# Reading a minibinder interface on a YdeI/OmpD-associated protein

The target is a bacterial protein of the YdeI/OmpD-associated family, possibly a single domain of it. Its binding site spans helices, strands and loops, with hydrophobic side chains among charged and polar ones.

Target sequence: MTDLGDNLAVWHGASESVEGVPAIRAEHVQAWRDWLSANSYTVPEIWLIIHDRGAGTPSVGFHDAIEHALCFGWVDSRAVRRDHDSVYVAFAPRHPSTVWGPASRRRAERMIEAGLMRPPGQHLIDQARAAGTWEAPKDARARS

Starting minibinder, 85 residues: MSEELRKKIKEILVRELKKLEERLEKNRDEMSDEELKKILRLLKGEIGRIIEEATKYLEPDDRSEVLDVFFEVKGKISRYLRERR

Co-folded model of the target and the binder:
């Protein structure tokens, strides 16, 4: 575990990789949050393996995965098919200049209200507010 | 790919997936296992390929919106089939 160039050696649970980026499993929300808490500011990207709910393999669902990633300042970037019961979804840090849409704002507000937001996610929100990029262009115009 | 085309693609994908979700909810008891399995195969196959390709070009919120509905629809079908044993 001393060679950062070997993605399979970055965290011991990874046996798969896609395009040189390690893939991990998270059986439920807390496992995903634990990984994010331990790794989110040092790992540049990860594939999360998400299984269909009916497939019999436990995994965090996509909806939950994106909400909790947001708490740590992370966002999904793309999805790639894995097999007939699962996909890989790439997650990485959200760029501070990335525009916040209505769905992301609602997720952030829910996570704040629930006490689940963490400092990295809050900092990105604060930066967006300070830069005038927090509100959706359409919704913001409608309010003035 | 142009911004206009990316936006239209997202709108079409979300619209069609939500229509499918509504149809599944409305017809839950009337659809056969075979019909549900056929729809699930299309979602994992041809529709899945379209969504996979689209996610490379969509803005983060648009991508998340498409994927959220896509996973919700697939999960709903799988749950219906599991409940029928």
């Amino acid at each position: 575990m001393t060679d950062l160039g070997d993605n399979l050696a970055v965290w011991h649970g990874a046996s798969e990789s896609v395009e040189g980026v390690p893939a991990i499993r998270a059986e439920h929300v807390q496992a995903w949050r634990d990984w994010l808490s331990a790794n989110s500011y040092t790992v540049p990207e990860i594939w999360l393996i998400i299984h269909d709910r009916g497939a019999g393999t436990p995994s965090v669902g996509f909806h939950d995965a994106i909400e909790h990633a947001l708490c740590f300042g992370w966002v999904d970037s793309r999805a790639v098919r894995r097999d007939h019961d699962s996909v890989y979804v790439a997650f990485a840090p959200r760029h501070p200049s990335t525009v916040w849409g209505p769905a992301s704002r609602r997720r952030a507000e829910r996570m704040i209200e629930a006490g689940l937001m963490r400092p990295p996610g809050q900092h990105l929100i604060d930066q967006a507010r300070a830069a005038g990029t927090w509100e959706a262009p359409k919704d913001a115009r409608a309010r003035s | 790919m142009s911004e206009e085309l990316r936006k239209k693609i997202k709108e079409i994908l979300v619209r069609e997936l939500k229509k499918l979700e509504e149809r599944l909810e409305k017809n839950r008891d009337e659809m056969s296992d075979e019909e549900l399995k056929k729809i699930l195969r299309l979602l994992k196959g041809e529709i899945g390929r379209i969504i996979e390709e689209a996610t490379k070009y969509l803005e983060p919120d648009d991508r998340s919106e498409v994927l959220d509905v896509f996973f919700e629809v697939k999960g709903k079908i799988s749950r219906y089939l599991r409940e029928r044993r």

The target's helices supply Phe62, His63, Ser104 and Arg107 to the site. Its strands contribute Ile50, Val87 and the run from Val75 to Arg81, and its loops add Asp52 to Ala55, His84, Asp85 and Gly101. The binder meets this surface with helices 2 and 3.

Every structure and binding outcome here comes from computation, with no experiment behind it. Each candidate makes one mutation in the best design so far and is compared with that design.

## 1. F71P

Problem: What happens when F71P puts a proline into binder helix 3?

Solution: The candidate is a far poorer predicted binder and is dropped. Binder Phe71 rests against the target's Phe62, Val87 and Val89, whereas the proline variant cannot be placed reliably. Proline removes the aromatic ring and lacks the backbone NH that a helix uses for hydrogen bonding, so both packing and helix probably suffer.

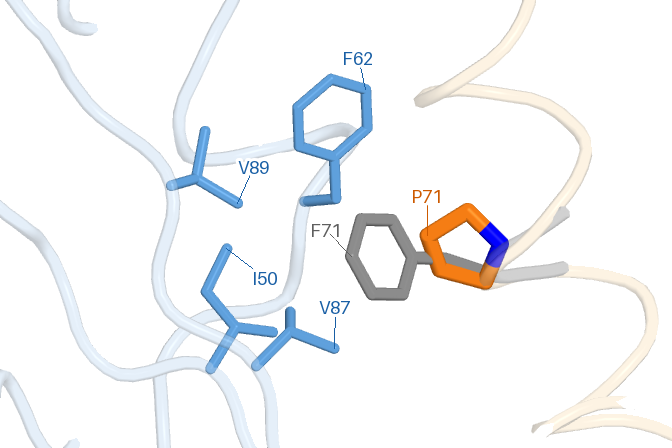
F71P is laid onto the earlier pose, with the old side chain in gray, the new one in orange, and target Ile50, Phe62, Val87 and Val89 in blue. Throughout, dashed lines are the polar contacts of just the one model drawn; the text goes by what most predictions agree on, which may be fewer bonds.

## 2. D61S

Problem: Near the start of binder helix 3, D61S trades a carboxylate for a small hydroxyl. How does the design fare?

Solution: It becomes a much poorer predicted binder, so Asp61 stays. This aspartate lies against target Gly101 and Ser104, hydrogen-bonding to both backbones and to the Ser104 side chain. With serine, no dependable complex emerges. A single hydroxyl probably cannot replace two charged oxygens that accept several hydrogen bonds together.

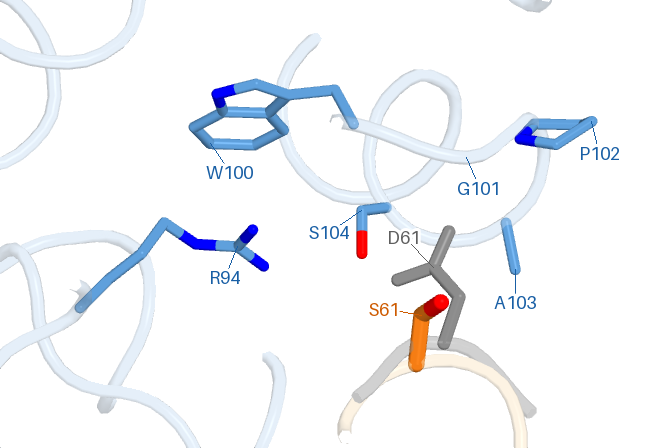
D61S is overlaid on the earlier pose beside target Trp100, Gly101, Ala103 and Ser104.

## 3. D61E

Problem: Suppose the same binder position keeps its charge and grows by one methylene. What does D61E do?

Solution: It too gives a far poorer predicted binder and is discarded. The model offers no trustworthy pose to replace the one in which aspartate holds target Gly101 and Ser104. Since the charge is unchanged, reach seems to matter: glutamate may carry its carboxylate past the waiting donors.

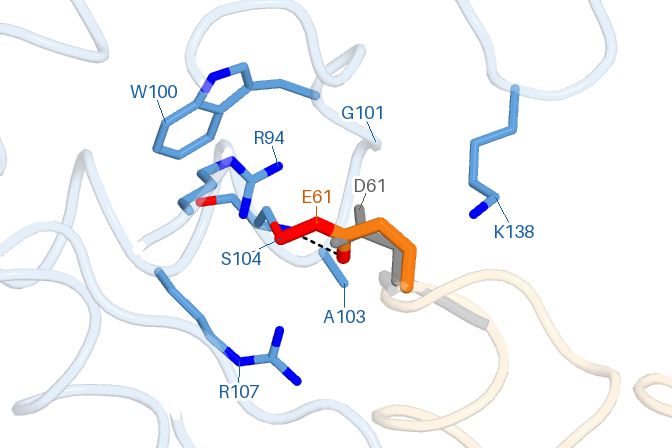
D61E is shown with target Gly101, Ala103, Ser104 and Arg107.

## 4. F71W

Problem: F71W enlarges an aromatic ring on binder helix 3. Which way does the prediction move?

Solution: Sharply down: this is a much poorer predicted binder, and Phe71 remains. Its packing against target Phe62, Val87 and Val89 gives way to an uncertain placement. Tryptophan is compatible with a helix, so the likelier problem is that its double ring does not match this patch.

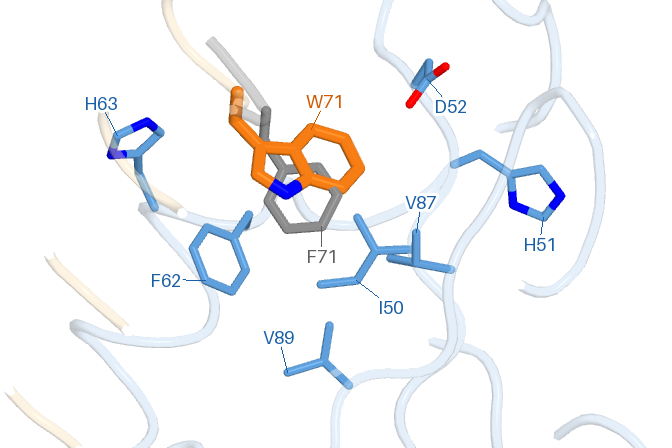
F71W appears among target Ile50, Asp52, Phe62, Val87 and Val89.

## 5. G75E

Problem: One turn farther along binder helix 3, G75E gives a glycine position an acidic side chain. What would you expect?

Solution: The result is a poorer predicted binder, and glycine is retained. Gly75 only grazes target Arg53, while Glu75 packs against it and forms a salt bridge. Binder Lys44 and Glu52 also gain contacts with target Arg81. These gains do not explain the decline, a reminder that an added salt bridge need not improve a design.

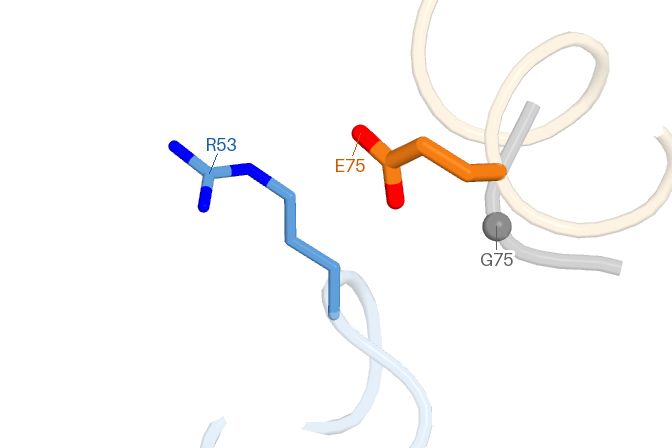
G75E is shown next to target Arg53.

## 6. F71L

Problem: F71L keeps binder position 71 hydrophobic but makes it aliphatic. How does leucine compare?

Solution: Leucine makes a far poorer predicted binder and is rejected. Without the ring that covers target Phe62, Val87 and Val89, the binder finds no convincing pose. Taken with proline and tryptophan, this suggests that the patch needs phenylalanine's particular size and flat shape as well as its hydrophobicity.

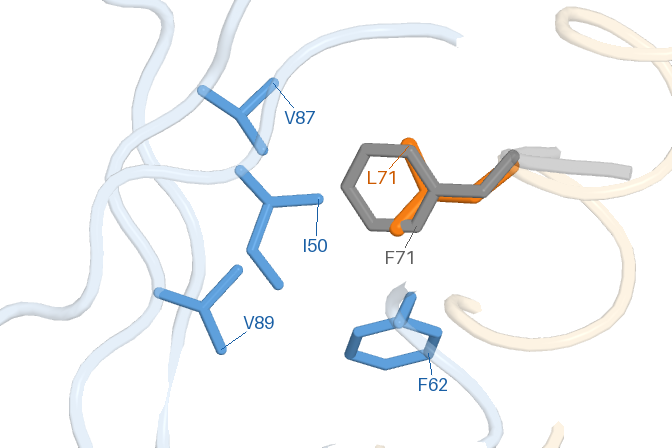
F71L is drawn with target Ile50, Phe62, Val87 and Val89.

## 7. K44Q

Problem: On binder helix 2, K44Q replaces a positive charge with a neutral amide. What follows?

Solution: The candidate is a better predicted binder and becomes the best design so far. Lys44 forms salt bridges with target Asp52 and Asp85. Gln44 gives these up, still packs against target His84 and hydrogen-bonds to its backbone, and adds a hydrogen bond from its own backbone to target Arg81. Elsewhere, binder Asp61 gains a salt bridge with target Arg107. A small reseating of the binder may outweigh the lost charge pairs.

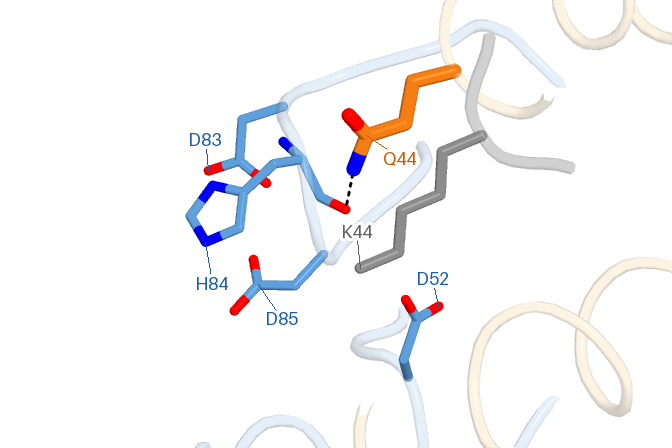
K44Q is shown by target Asp52, Asp83, His84 and Asp85.

## 8. S64I

Problem: S64I swaps a small polar residue on binder helix 3 for a branched hydrophobic one. Does that help or hurt?

Solution: It yields a much poorer predicted binder, so serine stays. In the best design so far, Ser64 touches target Phe62 and hydrogen-bonds to target Arg107; with isoleucine, the pose is unreliable. Losing the hydroxyl or adding bulk may be costly in this particular arrangement of the interface.

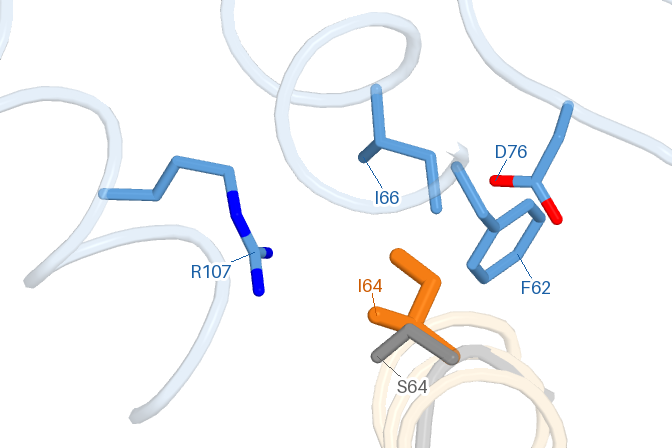
S64I appears with target Phe62, Ile66, Asp76 and Arg107.

## 9. Q44E

Problem: Q44E preserves the shape at binder position 44 and makes it negative. What is the effect?

Solution: A far poorer predicted binder results, and Gln44 is kept. Glutamine contacts target Arg81 and His84, but the glutamate variant has no credible placement. Target Asp52, Asp83 and Asp85 lie nearby, so repulsion between like charges is a reasonable inference.

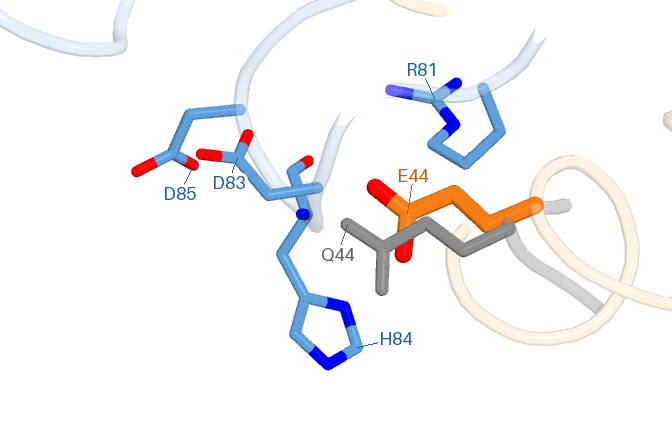
Q44E is drawn beside target Arg81, Asp83, His84 and Asp85.

## 10. D61N

Problem: D61N retains aspartate's length in binder helix 3 while neutralizing it. How does the amide perform?

Solution: The candidate is a far poorer predicted binder and is set aside. Asp61 now hydrogen-bonds to the backbone of target Ala103 and Ser104 and to the Ser104 hydroxyl, and pairs with target Arg107. Asparagine leaves the pose in doubt. It loses the charge and turns an acceptor into a donor; alongside serine and glutamate, this implies that both the carboxylate and its short reach matter.

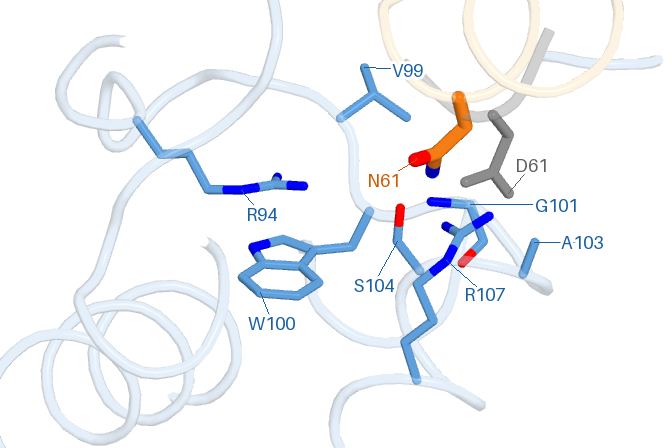
D61N is superimposed on the earlier pose near target Gly101, Ala103, Ser104 and Arg107.

## 11. R49K

Problem: What comes of R49K, an exchange of one basic residue for another on binder helix 2?

Solution: Predicted binding is about the same, and Arg49 stays. Arginine sits close to the like charge of target Arg81, and lysine packs against that residue while remaining positive, which may be why little changes. The salt bridge from binder Asp61 to target Arg107 disappears without evident cost, suggesting that it is dispensable.

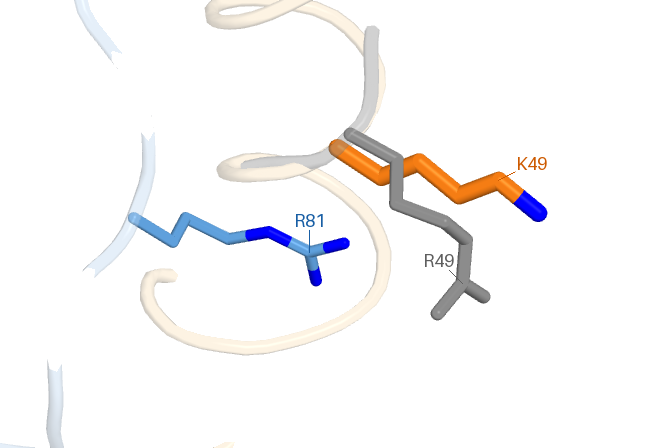
R49K is shown alongside target Arg81.

## 12. Q44L

Problem: Q44L makes position 44 on binder helix 2 nonpolar. Where does this candidate land?

Solution: It is a comparable predicted binder, so glutamine carries on. Leu44 loses the hydrogen bond to the backbone of target His84, yet still packs against that residue and keeps its own backbone bond to target Arg81. The amide thus seems optional, with both neutral residues faring better than either charged one.

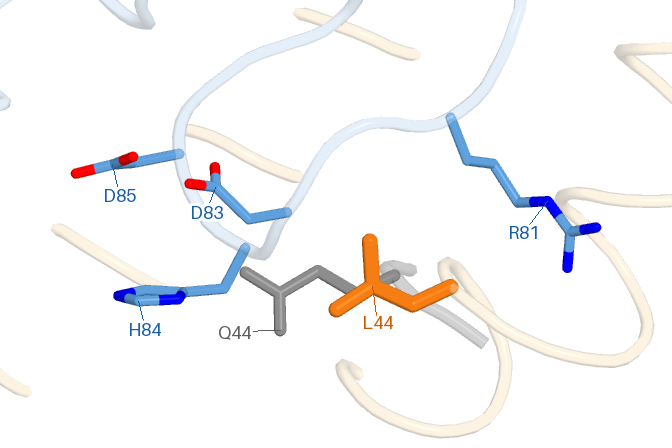
Q44L appears near target Arg81, Asp83, His84 and Asp85.

## 13. S78Y

Problem: Toward the end of binder helix 3, S78Y introduces a large aromatic side chain. What does the extra bulk do?

Solution: It produces a better predicted binder, and Tyr78 joins Gln44 in the best design so far. Ser78 scarcely reaches target Asp52 and Gly54, whereas tyrosine lies against both and against Ala55. The small glycine and alanine plausibly leave this loop open to a flat ring. Binder Gln44 also gains a hydrogen bond to target Asp52, although binder Arg82 lets go of target Gly54 and binder Asp61 loses its salt bridge with target Arg107.

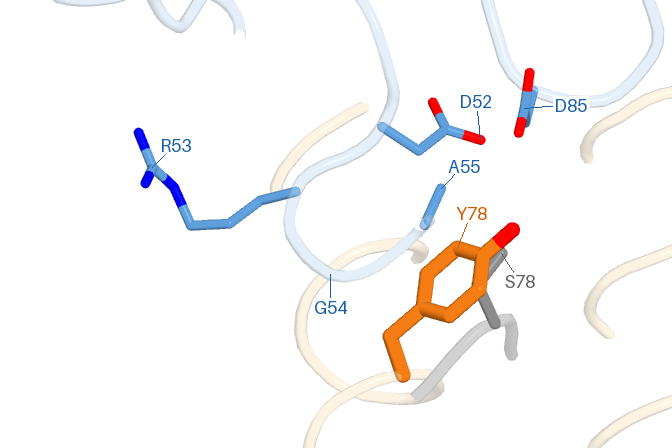
S78Y is drawn with target Asp52, Arg53, Gly54, Ala55 and Asp85.

## 14. T55S

Problem: T55S removes a single methyl group from binder helix 2. What is your guess?

Solution: The candidate is a better predicted binder, and Ser55 is carried forward. Both residues pack against target Arg78 and hydrogen-bond to the backbone of target Ala79, but serine also packs against Ala79. Perhaps the smaller side chain lets the helix settle closer to this strand. The improvement comes despite losing the hydrogen bond between binder Gln44 and target Asp52.

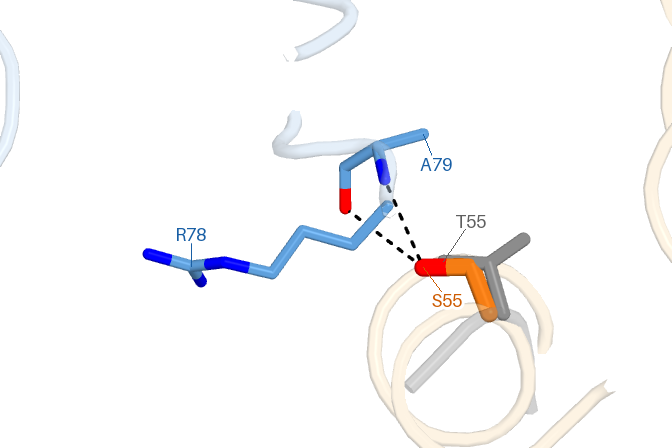
T55S is shown beside target Arg78 and Ala79.

## 15. S64I

Problem: The binder now carries Gln44, Ser55 and Tyr78. What does S64I do in helix 3 of this design?

Solution: It is neither a better nor a poorer predicted binder, and Ser64 remains. Serine here touches only target Phe62; isoleucine also reaches target Ile66 and Arg107, while binder Ser55 loses its packing against target Ala79. Unlike in candidate 8, serine has no hydrogen bond to Arg107 to forfeit, which may explain the milder result. A mutation's effect can depend on the rest of the design.

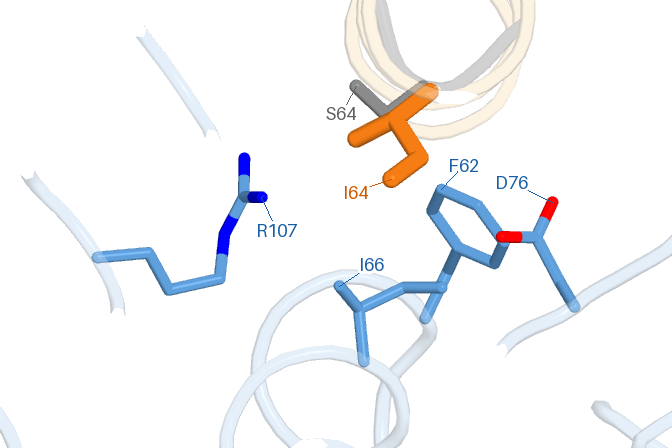
S64I is displayed among target Phe62, Ile66, Asp76 and Arg107.

## 16. D68E

Problem: D68E lengthens an acidic side chain in binder helix 3. How does the design respond?

Solution: Predicted binding is essentially unchanged, so Asp68 stays. Either acid rests against target Phe62 and hydrogen-bonds to target His63. Binder Gln44 trades its hydrogen bond to target His84 for contacts with Asp83 and Ser86, and binder Ser55 stops packing against target Ala79. Position 68 appears to have room for the extra methylene that position 61 does not tolerate.

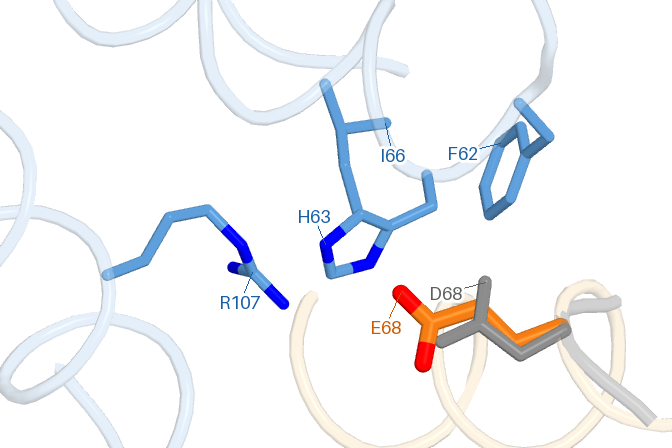
D68E appears with target Phe62, His63, Ile66 and Arg107.

## What this target asks of a binder

The best design overall is candidate 14, which combines K44Q, T55S and S78Y. It is a far better predicted binder than the start, and its interface is modelled with confidence.

Final sequence: MSEELRKKIKEILVRELKKLEERLEKNRDEMSDEELKKILRLLQGEIGRIIEEASKYLEPDDRSEVLDVFFEVKGKIYRYLRERR

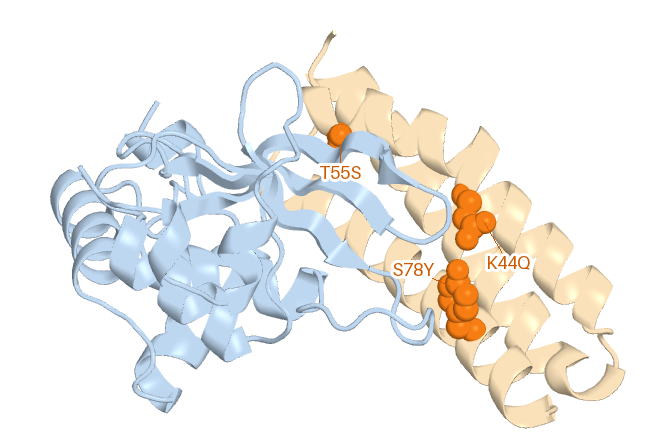
The whole final complex shows the target in pale blue and the binder in pale orange, with side chains that differ from the start as orange spheres.

The predictions favor two anchors on binder helix 3: phenylalanine at 71, against target Ile50, Phe62 and Val87, and aspartate at 61, hydrogen-bonded to target Ala103 and Ser104. Around them, binder Leu67 packs against target Phe62 and Ala79, while binder Arg63 and Lys74 pair with target Asp76 and Asp52, respectively, though no candidate tests these three.

At the edges, the predictions favor a neutral residue at binder position 44 beside target His84, a small hydroxyl at 55 beside target Ala79, and tyrosine at 78 over the target's Asp52 to Ala55 loop. Binder position 49 accepts arginine or lysine, and 68 accepts either acid.

They argue against replacing either anchor, even with a close relative, and against glutamate at binder position 44 or 75. Isoleucine at binder position 64 is at best neutral for predicted binding and, depending on the surrounding design, can be very costly.